Shaping a nanobody against 6-carboxy-5,6,7,8-tetrahydropterin synthase

A tryptophan sits between two tyrosines on a helix of 6-carboxy-5,6,7,8-tetrahydropterin synthase from Gammaproteobacteria, and the nanobody studied here was modelled against that helix and nearby loops. All structures and outcomes were computed rather than measured, with effects on binding inferred from how the predicted complexes ranked.

Target sequence: MLDNNTFMIKVTIKHAFQAAVSLRNYDGPCAQLHGHTYKVSATFSAIKTTNDMVIDFYEAKKWIEETVKPLDYSHINTVKPFDRINPTSENICYWIYQTLQEKIPNSIAIQSVTLAENDTCHVTYEPDAKNQ

Starting nanobody: DVQLVESGGGLVHPGGSLRLSCAASGRTSNVNVMGWFRQAPGKDREFVAAIKIYFGTTYYADSVQGRFTISRDNDKNSVYLQMNSLKPEDTAVYYCAAARSLRRLQKPEDVDYWGRGTQVTVSS

Co-folded model of the target and the binder:
Amino acid sequence: MLDNNTFMIKVTIKHAFQAAVSLRNYDGPCAQLHGHTYKVSATFSAIKTTNDMVIDFYEAKKWIEETVKPLDYSHINTVKPFDRINPTSENICYWIYQTLQEKIPNSIAIQSVTLAENDTCHVTYEPDAKNQ
Amino acid sequence: DVQLVESGGGLVHPGGSLRLSCAASGRTSNVNVMGWFRQAPGKDREFVAAIKIYFGTTYYADSVQGRFTISRDNDKNSVYLQMNSLKPEDTAVYYCAAARSLRRLQKPEDVDYWGRGTQVTVSS
């Protein structure tokens, strides 16, 4: 039974960072050191139960900025855990999700994290909503 | 749901070693961190160690750093706690814990899933 003053809202915040990477155990051009302007898109959700703000855009932007700060202007292959884990966009995206999960309030859920390495290729991680 | 089952507890002399195991089953897709807490008689449950399942990063309480090692198996369904140089003050019930984030393993009330516990007794 839903309360008339209760509904889910979603907020999407975008942010970009610059980094260099090289793929390990790979025969293609991405095995050479190369750079990306990575674009991160994170979608947060919360249940709104008051007429006050429940997801602050300014705070959400700070969560994302702090999450990617170790990657920004870096050679990702030297940033833990990517000194041992292949820095594929899939692994970087999942790492961003897990690190972001450390920063959000308990009342906020992450619906998805998208990482684009260019204008045409992106990866999205969607956590299992049943555990939120 | 997630079920956590501990094993490997027992009685050991000071300076001895034990290895605890925890097997996770069920809907483990959002279990991103697993670890161990312990509770001595008359005391609150306290953090011991944690591991991020996918990336393998480990974290330890100061009181066990250098003596305990947390690890995971290759299929990432089980974690282990190798306990060396055991002291009487390590005597406690050891609980496996699982959560979506490391922050949720810093306080017992934030933990998403608990095991039933296994007794470790360090005694002469």

Numbering runs sequentially along each chain, without an antibody scheme, and substituted residues are always the nanobody's. At the start, its CDR1 loop reached the target's Tyr94 and Asp128, CDR2 covered the surface around Trp95, and CDR3 followed the target from Gln101 to Asn106. Each step modified the running best and was compared with it.

The first step put leucine in place of Tyr54 in CDR2, and the design ranked far worse. The tyrosine had hydrogen-bonded to the target's Asn91 and rested against both Asn91 and Tyr94. Leucine offers neither a ring nor a hydroxyl, which may explain why no reliable binding arrangement emerged.

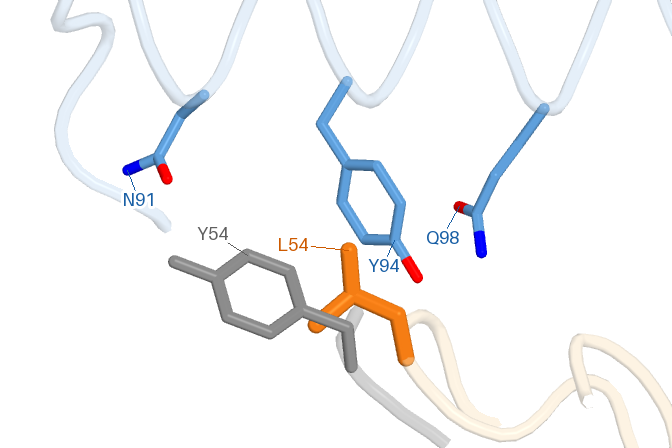
Leucine in place of Tyr54 near the target's Asn91, Tyr94 and Gln98, with the old side chain gray, the new one orange and target residues blue. Each close-up shows one of several predicted models, with close polar atoms joined by dashes; the discussion ignores those that don't recur across predictions.

The second step combined methionine in place of Arg27 in CDR1 with tryptophan in place of Arg100 and threonine in place of Tyr113 in CDR3. The modelled interface deteriorated. Uncharged methionine gave up a salt bridge to the target's Asp128, while tryptophan kept contact with Gln101 but lost Asn131 and Gln132. Position 113 had hardly been involved. A new salt bridge from the nanobody's Lys52 to the target's Glu102 apparently could not offset these losses and those of other CDR3 hydrogen bonds.

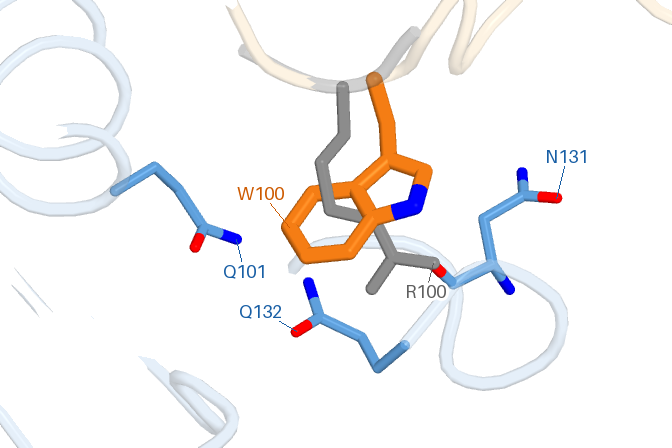
Tryptophan in place of Arg100, with the target's Gln101, Asn131 and Gln132.

With tyrosine in place of Phe55 in CDR2, plus tyrosine in place of Arg104 and tryptophan in place of Asp110 in CDR3, the design ranked far worse. The complex could not be modelled with confidence. Phe55 had nestled among the target's Pro81, Ile85, Tyr94, Trp95 and Gln98, whereas the other two only grazed Asn106. A hydroxyl may be unwelcome in that largely hydrophobic patch, though its effect was not isolated.

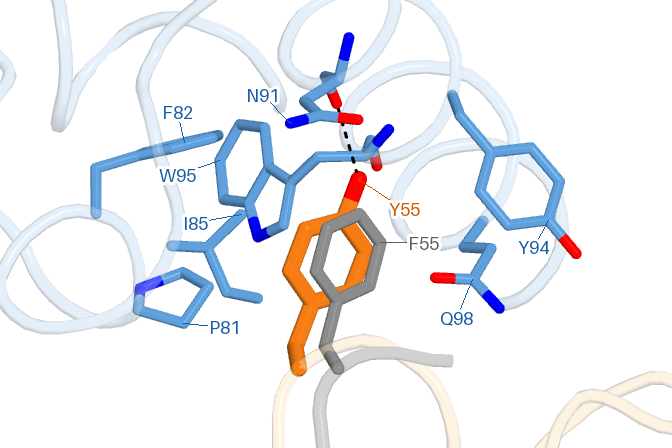
Tyrosine in place of Phe55, with the target's Pro81, Ile85, Tyr94 and Trp95.

Next came tyrosine in place of Lys52 in CDR2, and the modelled interface improved. The lysine had only brushed the target's Gln98 and Glu102. Tyrosine laid its ring against Gln98 and hydrogen-bonded to Glu102, so a rigid side chain with a polar tip seemed to suit the gap. CDR1 also adjusted: Ser29 bonded to the target's Pro127 backbone and Asn30 to the Tyr97 and Asp128 side chains, while some earlier contacts lapsed. This design became the running best.

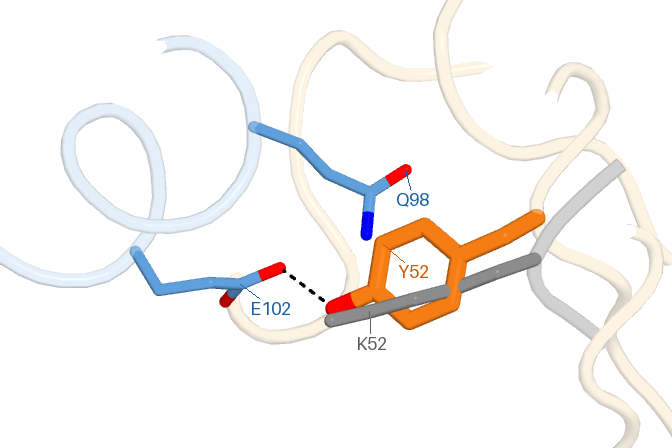
Tyrosine in place of Lys52, with the target's Gln98 and Glu102.

Aspartate in place of Asn32 in CDR1 left the ranking about the same. Asparagine had hydrogen-bonded to the target's Tyr94 and Tyr97. Aspartate, similar in shape and able to accept a bond from a hydroxyl, kept only Tyr94. The new bonds from the nanobody's Ser29 and Asn30 also disappeared, at little apparent cost. The substitution was not kept.

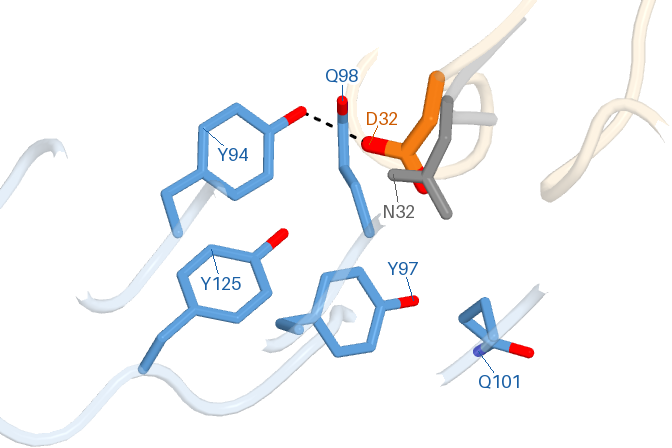
Aspartate in place of Asn32, with the target's Tyr94 and Tyr97.

When leucine stood in place of Phe55, the design ranked worse. Leucine still touched the target's Ile85, Asn91, Tyr94 and Trp95, but no longer reached Pro81 or Gln98, and several CDR1 hydrogen bonds went too. Hydrophobic character alone seemed insufficient, and the broad, flat ring probably filled the patch more completely.

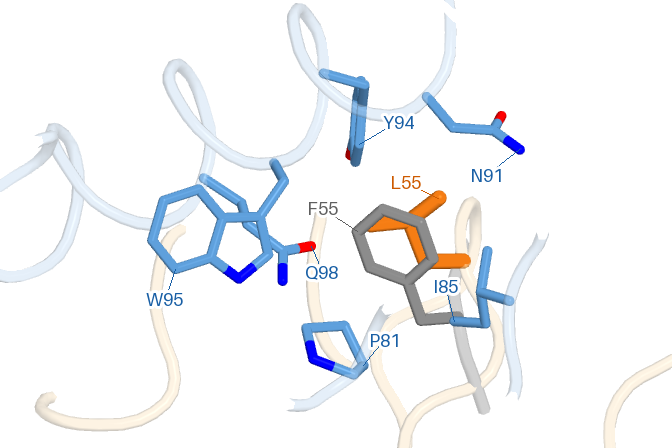
Leucine in place of Phe55, with the target's Pro81, Ile85, Trp95 and Gln98.

The seventh step, leucine in place of Arg104 in CDR3, made no appreciable difference to the ranking. The arginine had by then formed a hydrogen bond to the target's Asn106, which leucine merely skimmed. That bond evidently contributed little, but with nothing gained the arginine stayed.

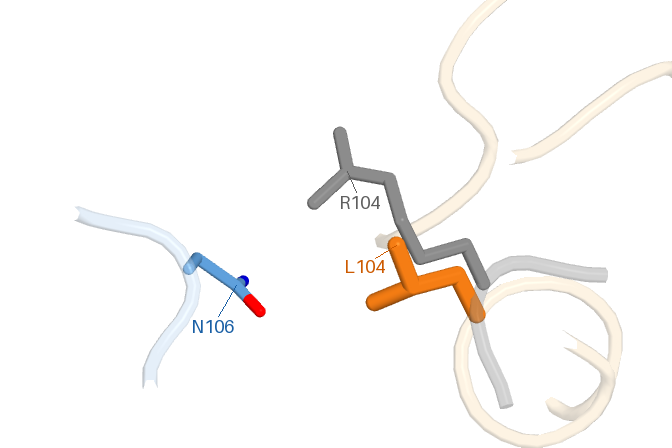
Leucine in place of Arg104, with the target's Asn106.

Tyrosine in place of Ser29, phenylalanine in place of Asn32 and tyrosine in place of Phe55 then entered together, and the modelled interface deteriorated sharply. No dependable complex was predicted. Bulky rings had replaced small CDR1 residues that bonded to the target's Pro127, Tyr94 and Tyr97, and a hydroxyl had again been added at the Trp95 patch. Crowding or unsatisfied polar groups could have been responsible.

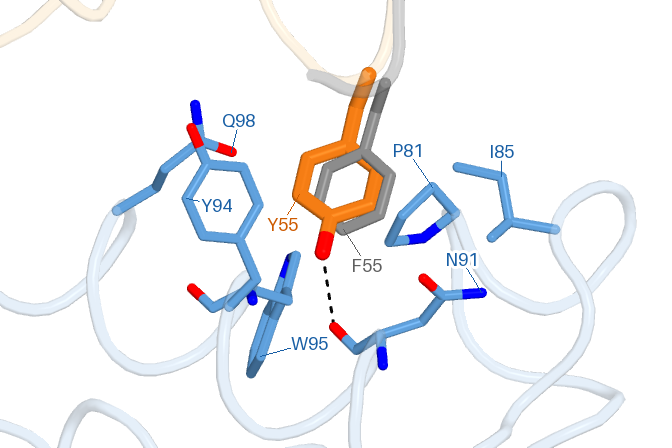
Tyrosine in place of Phe55, with the target's Ile85, Asn91, Tyr94 and Trp95.

A design with serine in place of Phe55, glycine in place of Arg100 and tyrosine in place of Leu102 ranked far worse. Its placement on the target was uncertain. Serine was probably too small and polar to cover the Trp95 patch, and glycine removed the side chain that had leaned on the target's Gln101. Leu102 in CDR3 had bonded to the target's Glu102 through its backbone, so the effect of tyrosine there was harder to read.

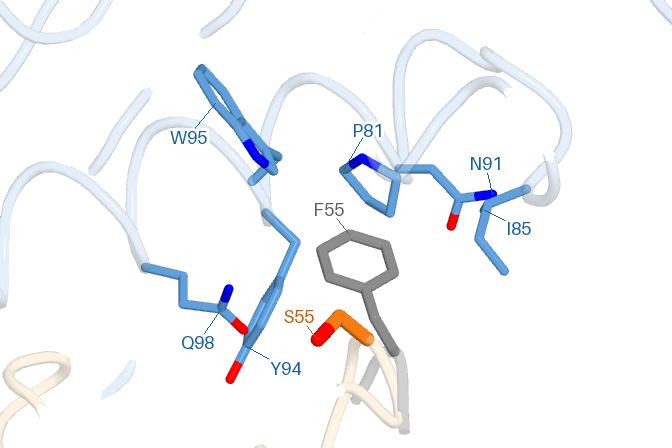
Serine in place of Phe55, laid onto the earlier design's pose, with the target's Pro81, Ile85 and Trp95.

Histidine in place of Arg27 ranked worse. Arginine had sat close to the target's Lys130, a like charge, so a mostly neutral residue might have been expected to help. Histidine made only faint contact with Lys130, and the nanobody's Asn30 lost its bond to the target's Tyr97. These contacts did not clearly explain the decline.

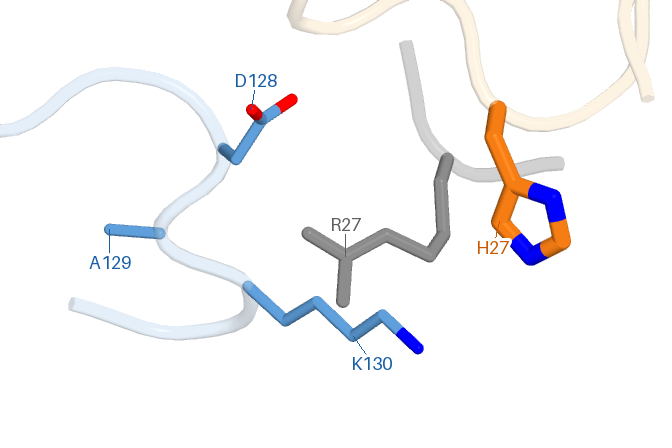
Histidine in place of Arg27, with the target's Asp128, Ala129 and Lys130.

The eleventh step brought tyrosine in place of Arg27, tryptophan in place of Tyr54 and isoleucine in place of Leu102. It ranked far worse, with no trustworthy model of the complex. Tryptophan is aromatic, but it is larger than tyrosine and lacks the hydroxyl suited to the target's Asn91. Isoleucine branches next to the backbone and might have disturbed the bond to the target's Glu102. Neither idea was tested alone.

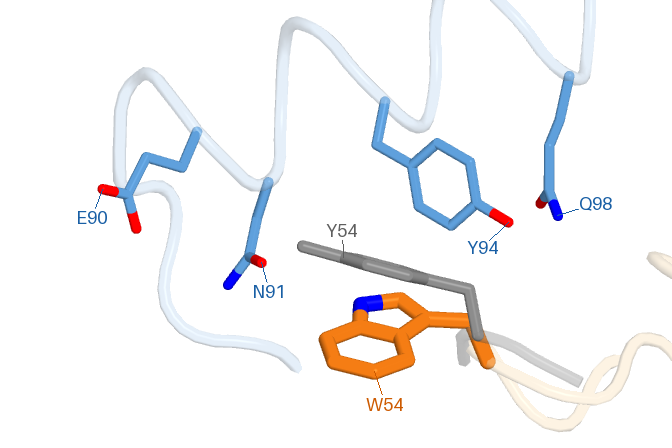
Tryptophan in place of Tyr54, with the target's Glu90, Asn91 and Tyr94.

The same positions then received asparagine in place of Arg27, isoleucine in place of Tyr54 and histidine in place of Leu102, and the modelled interface deteriorated severely. Again the nanobody found no settled position. Like leucine earlier, isoleucine at 54 could offer the target neither a side-chain bond to Asn91 nor a ring against Tyr94, although the accompanying substitutions may also have contributed.

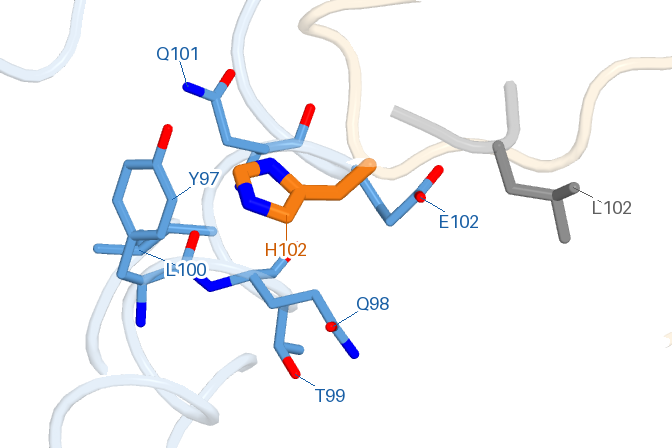
Histidine in place of Leu102, laid onto the earlier design's pose, with the target's Gln98, Gln101 and Glu102.

Leucine in place of Ser29, isoleucine in place of Tyr52 and phenylalanine in place of Tyr54 together ranked far worse. All three removed a hydroxyl, and the hydrogen bonds to the target's Pro127, Glu102 and Asn91 vanished. Phenylalanine still lay against Asn91 and Tyr94, but the other two held no lasting contact. The nanobody shifted and CDR1 let go of the target's Tyr97, suggesting that polar groups helped fix its position.

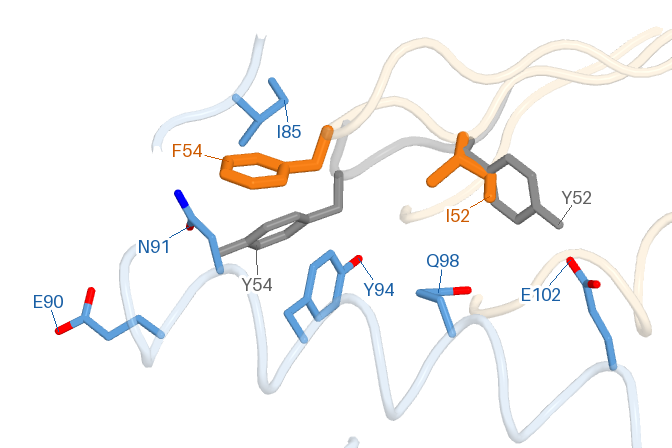
Phenylalanine in place of Tyr54 and isoleucine in place of Tyr52, with the target's Asn91, Tyr94, Gln98 and Glu102.

With glycine in place of Phe55, lysine in place of Leu102 and tyrosine in place of Arg103, the modelled interface deteriorated greatly. No convincing arrangement remained. Glycine left the Trp95 patch without a side chain to cover it. Arg103 in CDR3 had bonded to the backbone of the target's Glu102 and Ile104 at the helix end, where exposed carbonyls tend to welcome a positive group. Either loss could have mattered.

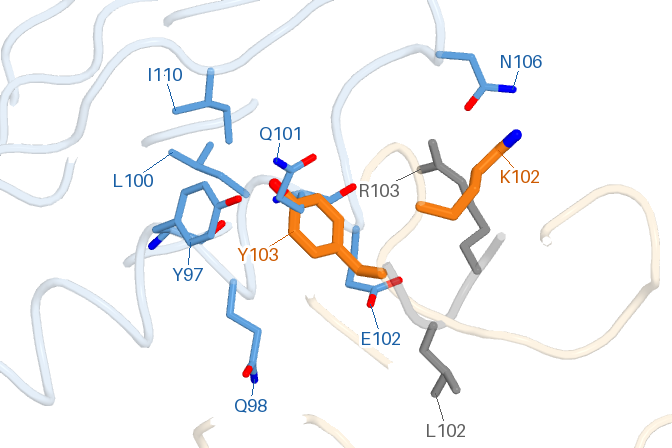
Tyrosine in place of Arg103 and lysine in place of Leu102, laid onto the earlier design's pose, with the target's Gln101, Glu102 and Asn106.

The fifteenth step introduced aspartate in place of Asn32, aspartate in place of Thr57 and lysine in place of Arg103, and the design ranked better. In CDR2, Thr57 had scarcely reached the target's Arg84, whereas Asp57 formed a salt bridge with it. Lys103 preserved the positive charge, lying along the target's Glu102 and bonding to the Ile104 backbone. Asp32 this time held both Tyr94 and Tyr97. Elsewhere the nanobody's Asp110 gained a bond to the target's Asn106, while Ser29 and Asn30 lost theirs. The salt bridge was a plausible source of the gain, but it was never isolated. All three substitutions passed into the running best.

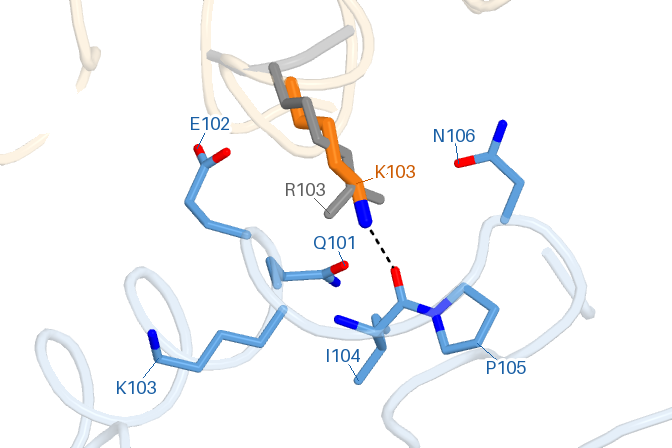
Lysine in place of Arg103, with the target's Glu102, Ile104 and Asn106.

Histidine in place of Arg27, arginine in place of Tyr52 and lysine in place of Arg104 gave a design that ranked far worse. His27 gained a hydrogen bond to the target's Asp128. Arg52 bonded to Gln98 but lost tyrosine's link to Glu102, despite its complementary charge, and Lys104 fell away from Asn106. The nanobody's Asp57 and Asp110 also lost their target partners, so the new contacts seemed to come at the expense of a wider network.

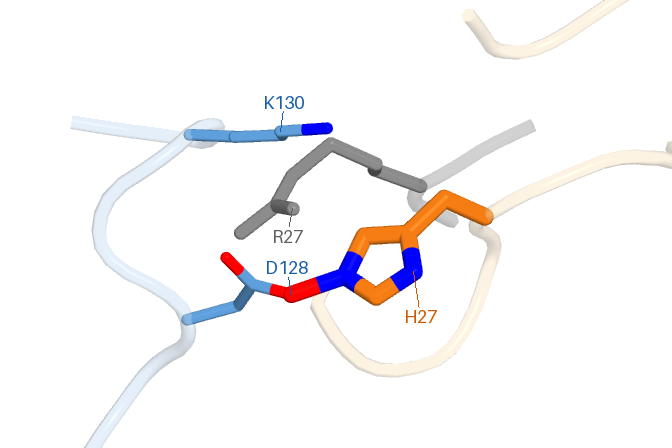
Histidine in place of Arg27, with the target's Asp128 and Lys130.

Glycine in place of Asp32, aspartate in place of Tyr54 and tyrosine in place of Ser101 made the modelled interface deteriorate steeply. The prediction gave no credible complex. Glycine removed the group that bonded to the target's Tyr94 and Tyr97, and aspartate removed the ring beside Tyr94. In CDR3, tyrosine may have crowded the space where serine had fitted against the target's Gln101 and Glu102.

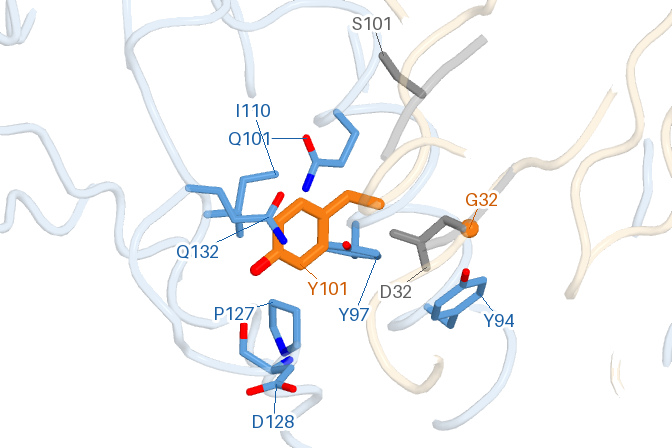
Tyrosine in place of Ser101 and glycine in place of Asp32, laid onto the earlier design's pose, with the target's Tyr94, Tyr97 and Gln101.

The best design overall came from the fifteenth step and carried Asp32, Tyr52, Asp57 and Lys103. It ranked far better than the starting nanobody, and its interface was predicted with confidence.

Final nanobody: DVQLVESGGGLVHPGGSLRLSCAASGRTSNVDVMGWFRQAPGKDREFVAAIYIYFGDTYYADSVQGRFTISRDNDKNSVYLQMNSLKPEDTAVYYCAAARSLKRLQKPEDVDYWGRGTQVTVSS

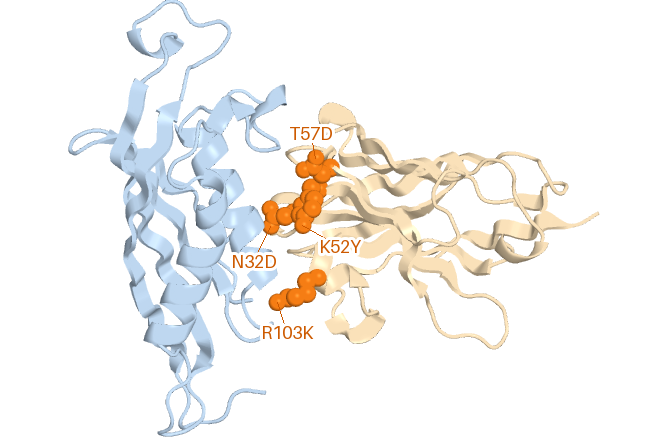
The final complex, with the target pale blue, the nanobody pale orange and side chains that differ from the start as orange spheres.

For this target, the predictions favored an aromatic CDR2: phenylalanine at 55 over the target's Pro81, Ile85, Tyr94 and Trp95, tyrosine at 54 bonding to Asn91, and tyrosine at 52 spanning Gln98 and Glu102. Each was supported by a single substitution. Around that core, they favored asparagine or aspartate at 32 for the target's Tyr94 and Tyr97, and arginine over histidine at 27. With less certainty, they favored aspartate at 57 opposite the target's Arg84, and a positive residue at 103 in a CDR3 whose backbone bonded to Glu102. Position 104 tolerated leucine. The predictions weighed against aliphatic side chains at 54 or 55, and against combinations that stripped hydroxyls from CDR2 or put bulky rings where small polar residues met the target.